The target was thioredoxin domain-containing protein 17 from spider mites (Tetranychidae), and the binder was a nanobody (VHH) of 112 residues. All structures and binding outcomes described here were computed, and none was measured.

Target sequence: MKKTTVSDHEQMLKAIQTASDCEKIWLLFTGKRDASGKSWCPDCDKAEPVISQCIQDYEKSHGGADNVALITIEIPRDEHKNLQNYYRTHKDIQLKCVPTLMLHGQLNMRLAEDNLTDPDLIKELLEQ

Starting nanobody sequence: EVQLVESGGGLVQAGGSLRLSCVASGIISSDNEMAWYRQPPGNERDWVATIKGDHTDYADSVKGRFTVSRDNAKNTLYLQMNSLEPEDTATYYCWDWKNEIWGQGTLVTVSS

This is the structural model for those sequences.
């Protein structure tokens, strides 16, 4: 997969544009991590190793999956708690919680929170 | 369908205490992230405190003075507010992150 980590919505939009020739673009919305790799979001910290392993397994079974992009968006706590933030109010994102993994362009193709600790659900989503 | 009703607001002197309640009409799982927000007069709603399971978190302006808790058997969220200051004057709302619903709010006025 082509992997990018961004920290604001302008960088997210640029990363999506850069990945426009990919067959699929996955968006992972997650709590911003500090230098130790821990975030303000306990559910995001719990989900990270499961998501990472499922991504690696997908790459292994799809020849590295170079036609697929993964854009990780790290959201600061205060931004996520602001109910008028860009991600919550955007008609094609409608973010409700973190972590959320969704297919760009397919509003209903997503998993969120505790479902992102179930590797079978993540693998099923990625095969879409 | 979940509905939220806040209560316990009122007029209090600076340094005083109040306990707010938020009663849900539907079942609230302990896994639901619940929060308190407040809206000072003429301002936007500001985040105050969050509870999900055993995890709690607080805005810097209230940390050490406010405590969020819940009683799952009563479907009730609480906010214990101690050492109240005039800048704590606001309408307080409970928020259910899962269902994306607000309560009607309860007014807290802190006089100097």
């Amino acid at each position: 997969m082509k992997k990018t980590t961004v920290s604001d919505h302008e960088q997210m939009l640029k990363a999506i544009q850069t990945a426009s020739d990919c067959e699929k673009i996955w968006l992972l919305f997650t709590g911003k991590r500090d230098a130790s790799g821990k975030s303000w979001c306990p559910d995001c910290d719990k989900a990270e190793p499961v998501i990472s392993q499922c991504i690696q397994d997908y790459e292994k079974s799809h020849g590295g999956a170079d036609n697929v992009a993964l854009i990780t968006i790290e959201i600061p706590r205060d931004e996520h708690k602001n109910l008028q933030n860009y991600y919550r109010t955007h008609k094609d994102i409608q973010l409700k919680c973190v972590p959320t993994l969704m297919l760009h362009g397919q509003l209903n193709m997503r998993l969120a929170e505790d479902n992102l600790t179930d590797p079978d659900l993540i693998k099923e989503l990625l095969e879409q | 369908e979940v509905q939220l009703v806040e209560s316990g607001g009122g007029l209090v002197q600076a340094g005083g205490s109040l306990r707010l309640s938020c009663v849900a009409s539907g079942i609230i799982s302990s896994d639901n992230e619940m929060a308190w927000y407040r809206q000072p007069p003429g301002n936007e709603r500001d985040w105050v405190a969050t509870i999900k399971g055993d995890h709690t978190d607080y805005a810097d302006s209230v940390k050490g003075r406010f405590t969020v808790s819940r009683d799952n058997a009563k479907n009730t969220l609480y906010l214990q507010m101690n050492s109240l200051e005039p800048e704590d004057t606001a309408t307080y709302y409970c928020w259910d992150w899962k269902n994306e619903i607000w309560g009607q709010g309860t007014l807290v006025t802190v006089s100097s």

Residues are numbered sequentially along each chain, without an antibody numbering scheme. The site on the target comprised the helical residues P42, D43, R77, D78, H80, K81 and R88 and the loop residues W40, L83, K96 and E113. In the starting model, the nanobody met this largely charged surface with all three complementarity-determining regions (CDRs) and with framework residues Y37, W47 and W102.

In step 1, the computational screen predicted that E33->P would weaken binding. In the parent, E33 of CDR1 formed a salt bridge with target K81 while lying near the like-charged target E113. Proline removed the carboxylate and constrained the backbone, and the variant could not be placed on the target with confidence. Either change may have outweighed any relief from repulsion. The starting design remained the parent.

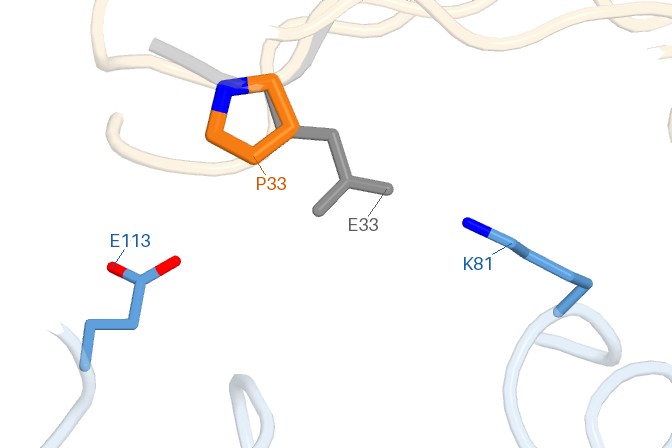
E33->P laid onto the parent's pose near target K81 and E113, with the old side chain in gray, the new one in orange and target residues in blue. Dashes in these pictures mark polar contacts in a single prediction; some don't hold up in repeat predictions, and the text doesn't count them.

Step 2, D31->Y with T50->A, amounted to a predicted downgrade to binding. D31 in CDR1 had sat close to another acid, target D114, and T50 in CDR2 had formed a hydrogen bond with target K81. The alanine side chain cannot make that bond, which offered a plausible explanation. However, no reliable complex emerged, and the effects of the two substitutions could not be separated.

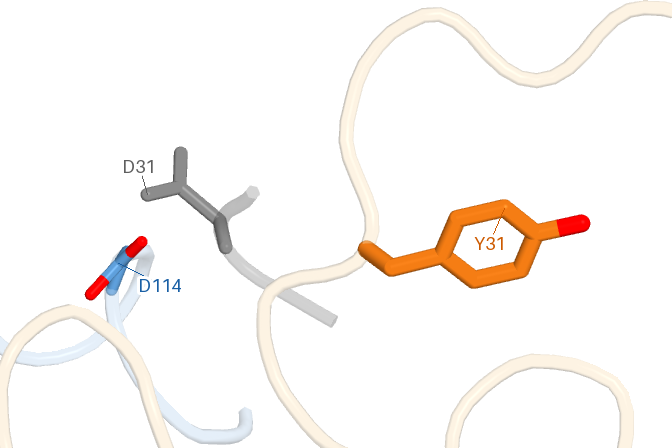
D31->Y laid onto the parent's pose, with target D114.

The D57->V variant of step 3 was expected to bind more weakly than the parent. D57 in CDR2 had made a salt bridge with target R77. Valine, branched and nonpolar, offered nothing to pair with the positive guanidinium group, so the lost charge was a likely cause, although the variant's binding mode was uncertain.

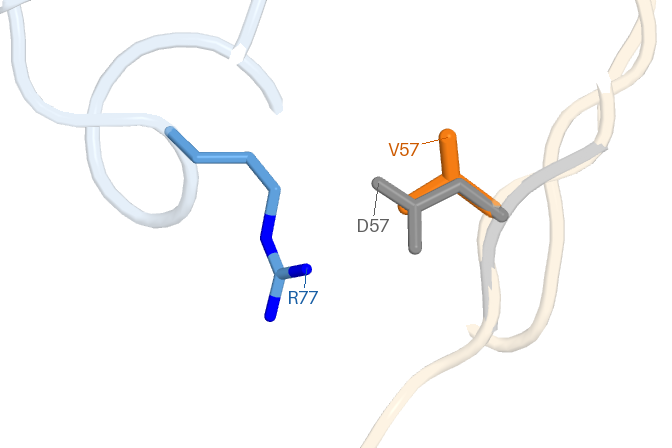
D57->V superimposed on the parent's pose, with target R77.

Under E33->H in step 4, interaction with the target was predicted to be disfavoured. Histidine can form hydrogen bonds and does not restrict the backbone as proline does, but it could not supply the negative charge that had paired with target K81. Its own contacts were unresolved. Together with step 1, the result suggested that the carboxylate itself mattered.

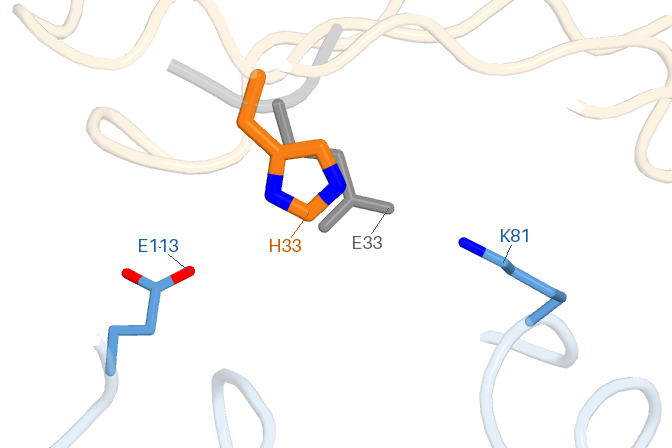
E33->H laid onto the parent's pose, with target K81 and E113.

In step 5, the D57->Y form performed worse than the parent in the modelling. An aromatic ring can stack against arginine, but there was no dependable structure to show tyrosine doing so with target R77. The bulky, neutral side chain appeared to be a poor exchange for the salt bridge.

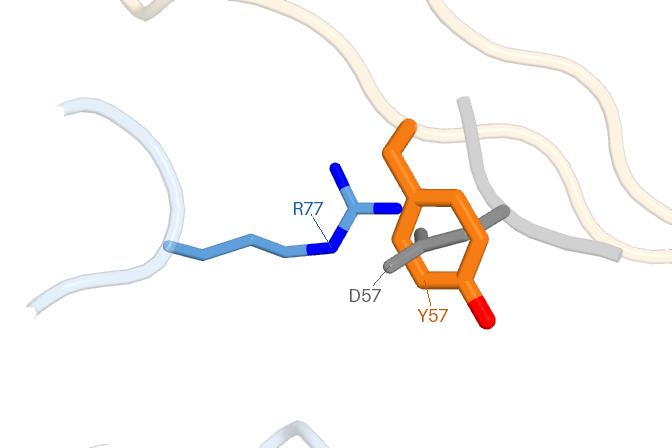
Close-up of D57->Y with target R77.

Introduced together in step 6, E33->R and D57->E compromised the predicted affinity. The parent's acids had paired with target K81 and R77, respectively. Arginine at position 33 might have suited target E113, but it would also have set a positive charge beside K81, while glutamate at 57 kept its charge on a longer side chain. The variant had no well-defined placement, and either substitution could have contributed.

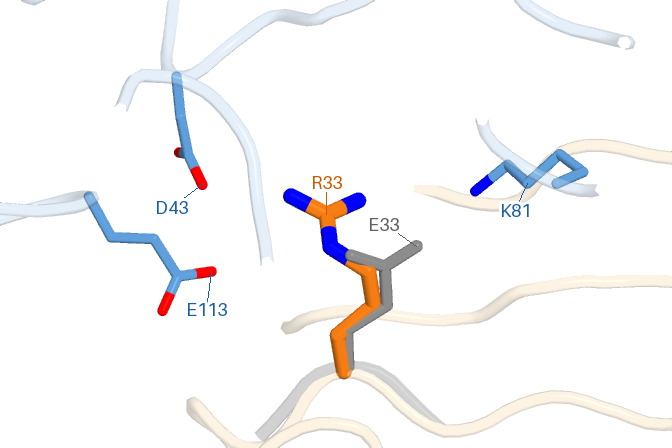
E33->R superimposed on the parent's pose, with target D43, K81 and E113.

In step 7, H55->Y was predicted to weaken binding. H55 in CDR2 had rested against target P42. Tyrosine often stacks well on proline, yet this variant yielded no trustworthy complex. The position may have depended on the size or hydrogen-bonding pattern of the imidazole ring.

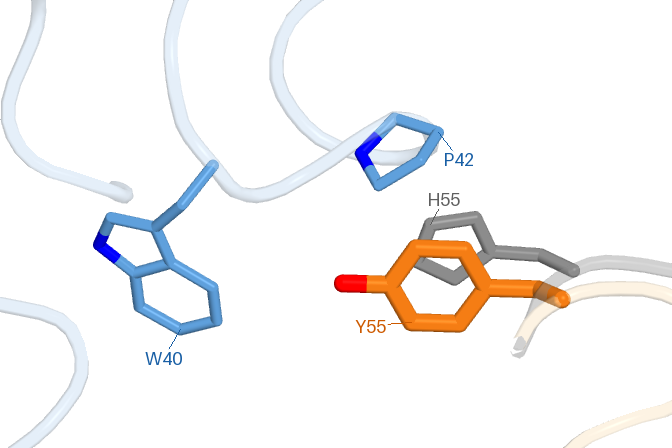
Close-up of H55->Y with target W40 and P42.

Step 8 combined D57->F with W97->F and was a downgrade to computed binding. In the parent, D57 had paired with target R77, and W97 in CDR3 had lain against target K81, L83 and R88. Phenylalanine removed the charge at the first position and offered a smaller ring at the second, and the resulting arrangement was uncertain. Because other replacements of D57 had already fared poorly alone, the cost of W97->F could not be established.

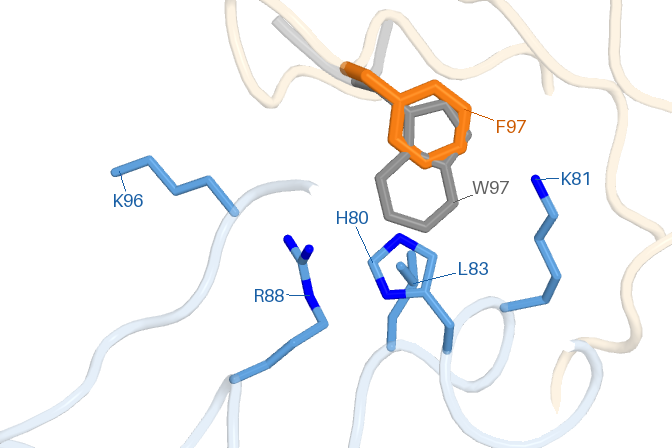
W97->F laid onto the parent's pose, with target H80, K81, L83, R88 and K96.

The variant of step 9, carrying D57->E alone, was expected to bind less tightly than the parent. Glutamate preserved the charge that had engaged target R77 and added only a methylene group, but the model still failed to settle on a binding mode. Charge alone therefore seemed insufficient, and the shorter reach of aspartate probably suited the local geometry.

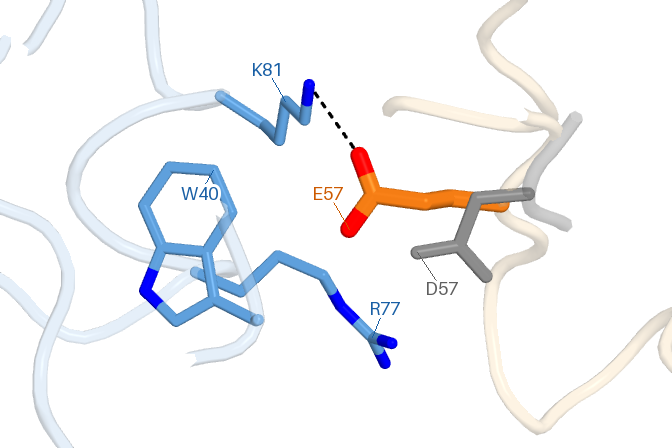
Close-up of D57->E with target W40, R77 and K81.

With H55->Q and Y58->N in step 10, the modelled interaction was disfavoured. Both substitutions exchanged a CDR2 ring for an amide, where H55 had contacted target P42 and Y58 had only grazed target R77. Poorer packing against P42 was a possible cause, but the new contacts were undetermined and neither substitution was examined alone.

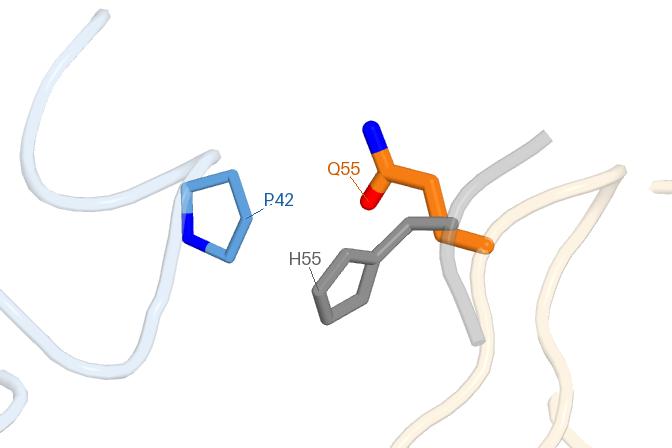
Close-up of H55->Q with target P42.

In step 11, the M34->I form was predicted to perform better against the target than the parent. Neither methionine nor isoleucine at this CDR1 position made a persistent contact with the target, so direct contacts did not explain the gain. This side chain usually points into the core of a nanobody, where the less flexible isoleucine might have steadied the neighbouring E33. The M34->I variant became the parent.

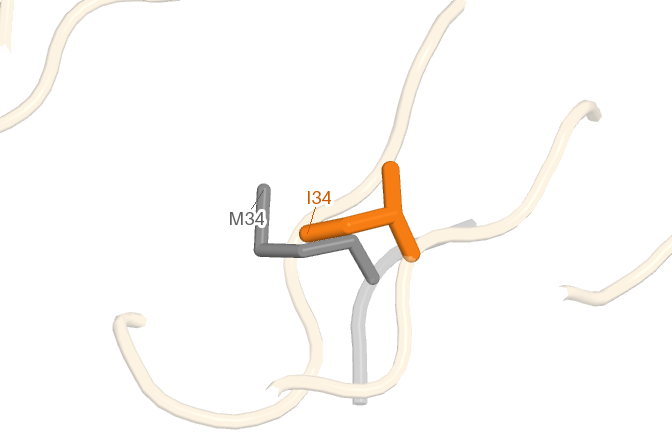
Close-up of M34->I, with no target residue near enough to be drawn.

Introduced into this new parent in step 12, D57->E and W95->F severely compromised the predicted affinity. D57 had both pressed against target R77 and formed a salt bridge with it, while W95 in CDR3 had covered part of target L83. The variant could not be positioned reliably. The smaller ring may have buried the leucine less well, but D57->E had been unfavourable by itself in step 9, so the large loss could not be assigned to W95->F.

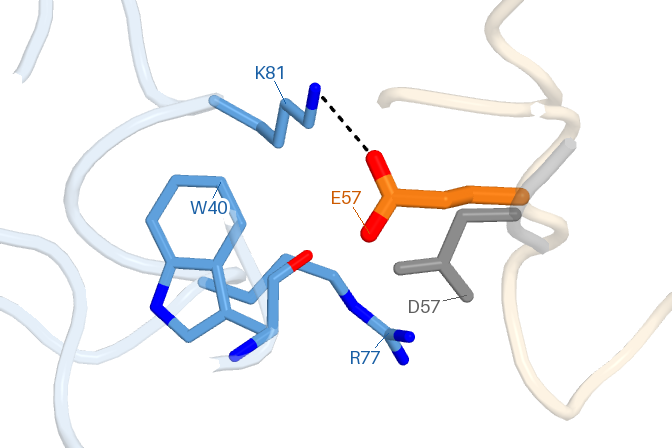
Close-up of D57->E beside target W40, R77 and K81.

In step 13, the screen predicted that Y58->P would greatly weaken binding. In this parent, the backbone of Y58 formed a hydrogen bond with target R77. Proline restricts main-chain geometry and may have disturbed both that bond and the adjacent D57, though loss of the tyrosine ring could also have mattered. No credible complex was available to distinguish these possibilities.

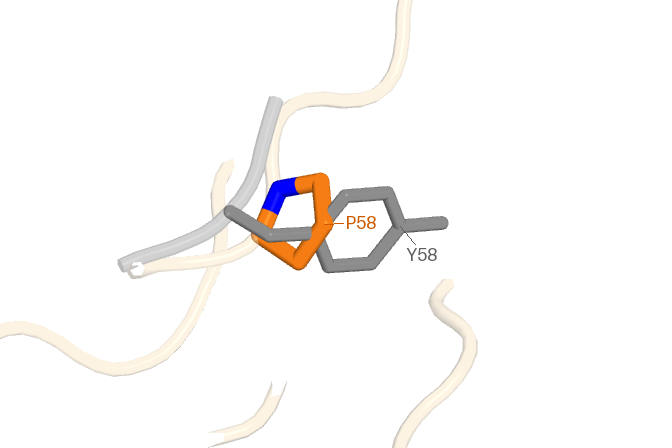
Close-up of Y58->P, with no target residue close enough to be shown.

Step 14, N32->V with A59->D, represented a large upgrade to predicted binding. Position 32 in CDR1 had no lasting contact with the target before or after the change. In CDR2, A59 had brushed target R77, whereas D59 lay near target D78, a like-charge pairing that would ordinarily be unfavourable. These contacts did not account for the result. Valine might have altered the shape of CDR1, or the added acid might have attracted target R77 from a distance, but neither substitution was isolated. Both were carried forward alongside M34->I.

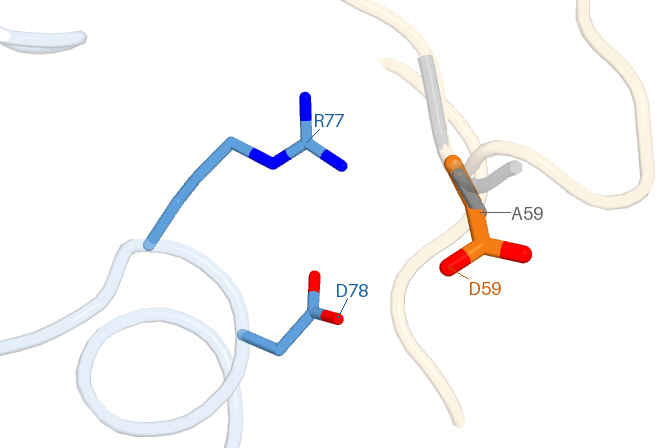
Close-up of A59->D with target R77 and D78.

The E33->V variant of step 15 was expected to bind far more weakly than the updated parent. E33 had retained its salt bridge with target K81, which valine could not reproduce, and the variant's orientation on the target was unclear. Proline, histidine and valine differ widely in shape but all lack a negative charge, making loss of that pairing the simplest shared explanation.

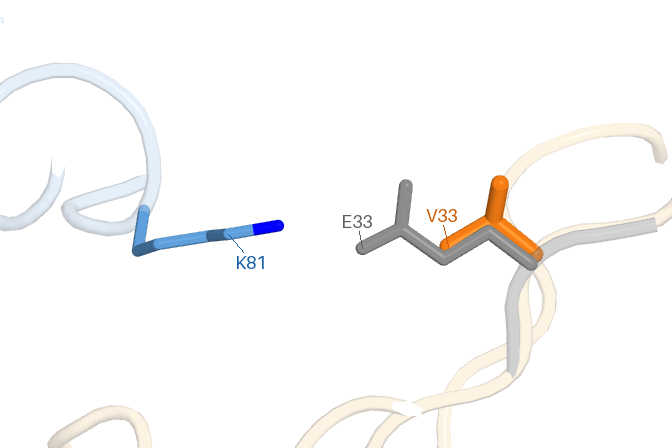
E33->V laid onto the parent's pose, with target K81.

Under H55->N in step 16, interaction with the target was computed to be strongly disfavoured. H55 had still been seated against target P42, and no secure placement was found for the variant. Asparagine can mimic some hydrogen bonds of histidine but lacks its ring. Since the larger tyrosine had also fared poorly, as had the variant containing glutamine, a compact ring appeared to fit this position best.

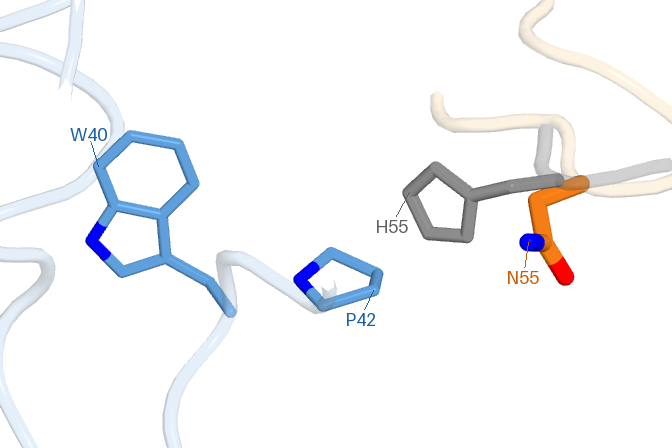
Close-up of H55->N with target W40 and P42.

In step 17, the T50->D form performed better than the parent in the predictions. T50, which had hydrogen-bonded to target K81 in the starting design, made only glancing contact with it in this parent. D50 formed a salt bridge with that lysine, joining E33 around its positive charge. The new pairing probably outweighed the accompanying return of binder E33 to the vicinity of the like-charged target E113. The substitution was retained.

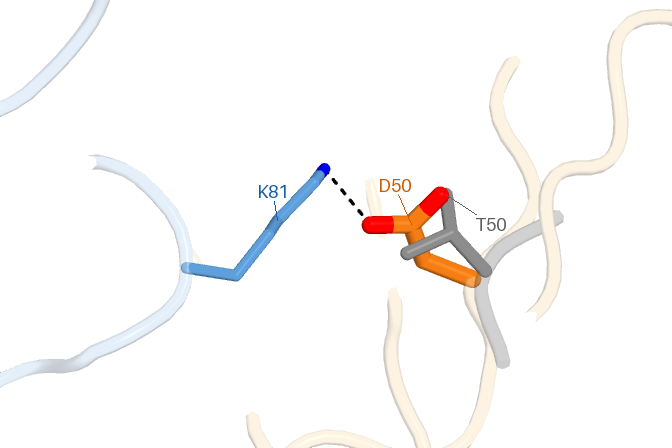
Close-up of T50->D with target K81.

The best design overall thus carried N32->V, M34->I, T50->D and A59->D. Its predicted binding was far better than that of the starting nanobody, and its interface was modelled with moderate confidence.

Final nanobody sequence: EVQLVESGGGLVQAGGSLRLSCVASGIISSDVEIAWYRQPPGNERDWVADIKGDHTDYDDSVKGRFTVSRDNAKNTLYLQMNSLEPEDTATYYCWDWKNEIWGQGTLVTVSS

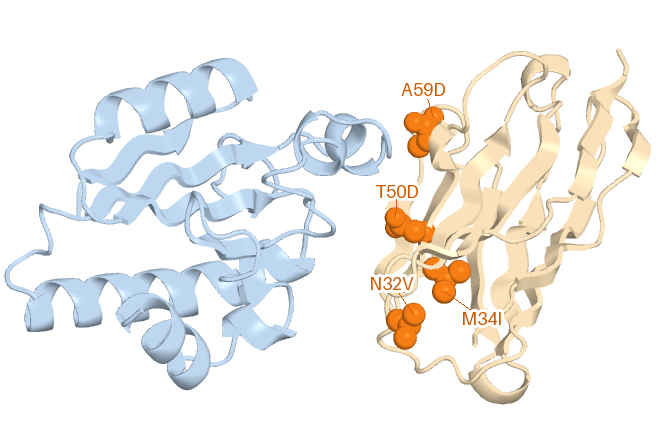
The whole final complex, with the target in pale blue, the binder in pale orange and the side chains that differ from the starting design as orange spheres.

Taken together, the predictions favoured a binder that met target K81 and R77 with well-placed acids. K81 was best served by glutamate at binder position 33 and aspartate at 50, and R77 by aspartate specifically at 57. In the final model, binder D60 and the backbone of Y58 also engaged R77. Further salt bridges linked binder K52 to target D43 and E113, and binder E100 to target R88 and K96, although positions 52, 60 and 100 were never varied.

The favoured design also supplied aromatic packing, with binder H55 against target P42, W47 along target R77 and K81, and Y37, W95, W97 and W102 around target L83. Of these, only H55 was tested alone. Away from direct contact, isoleucine was preferred at binder position 34, and valine at 32 with aspartate at 59 was supported only as a pair. The predictions argued against removing the negative charge at 33 or 57, lengthening the acid at 57, exchanging H55 for a larger ring or an amide, and placing proline at 58.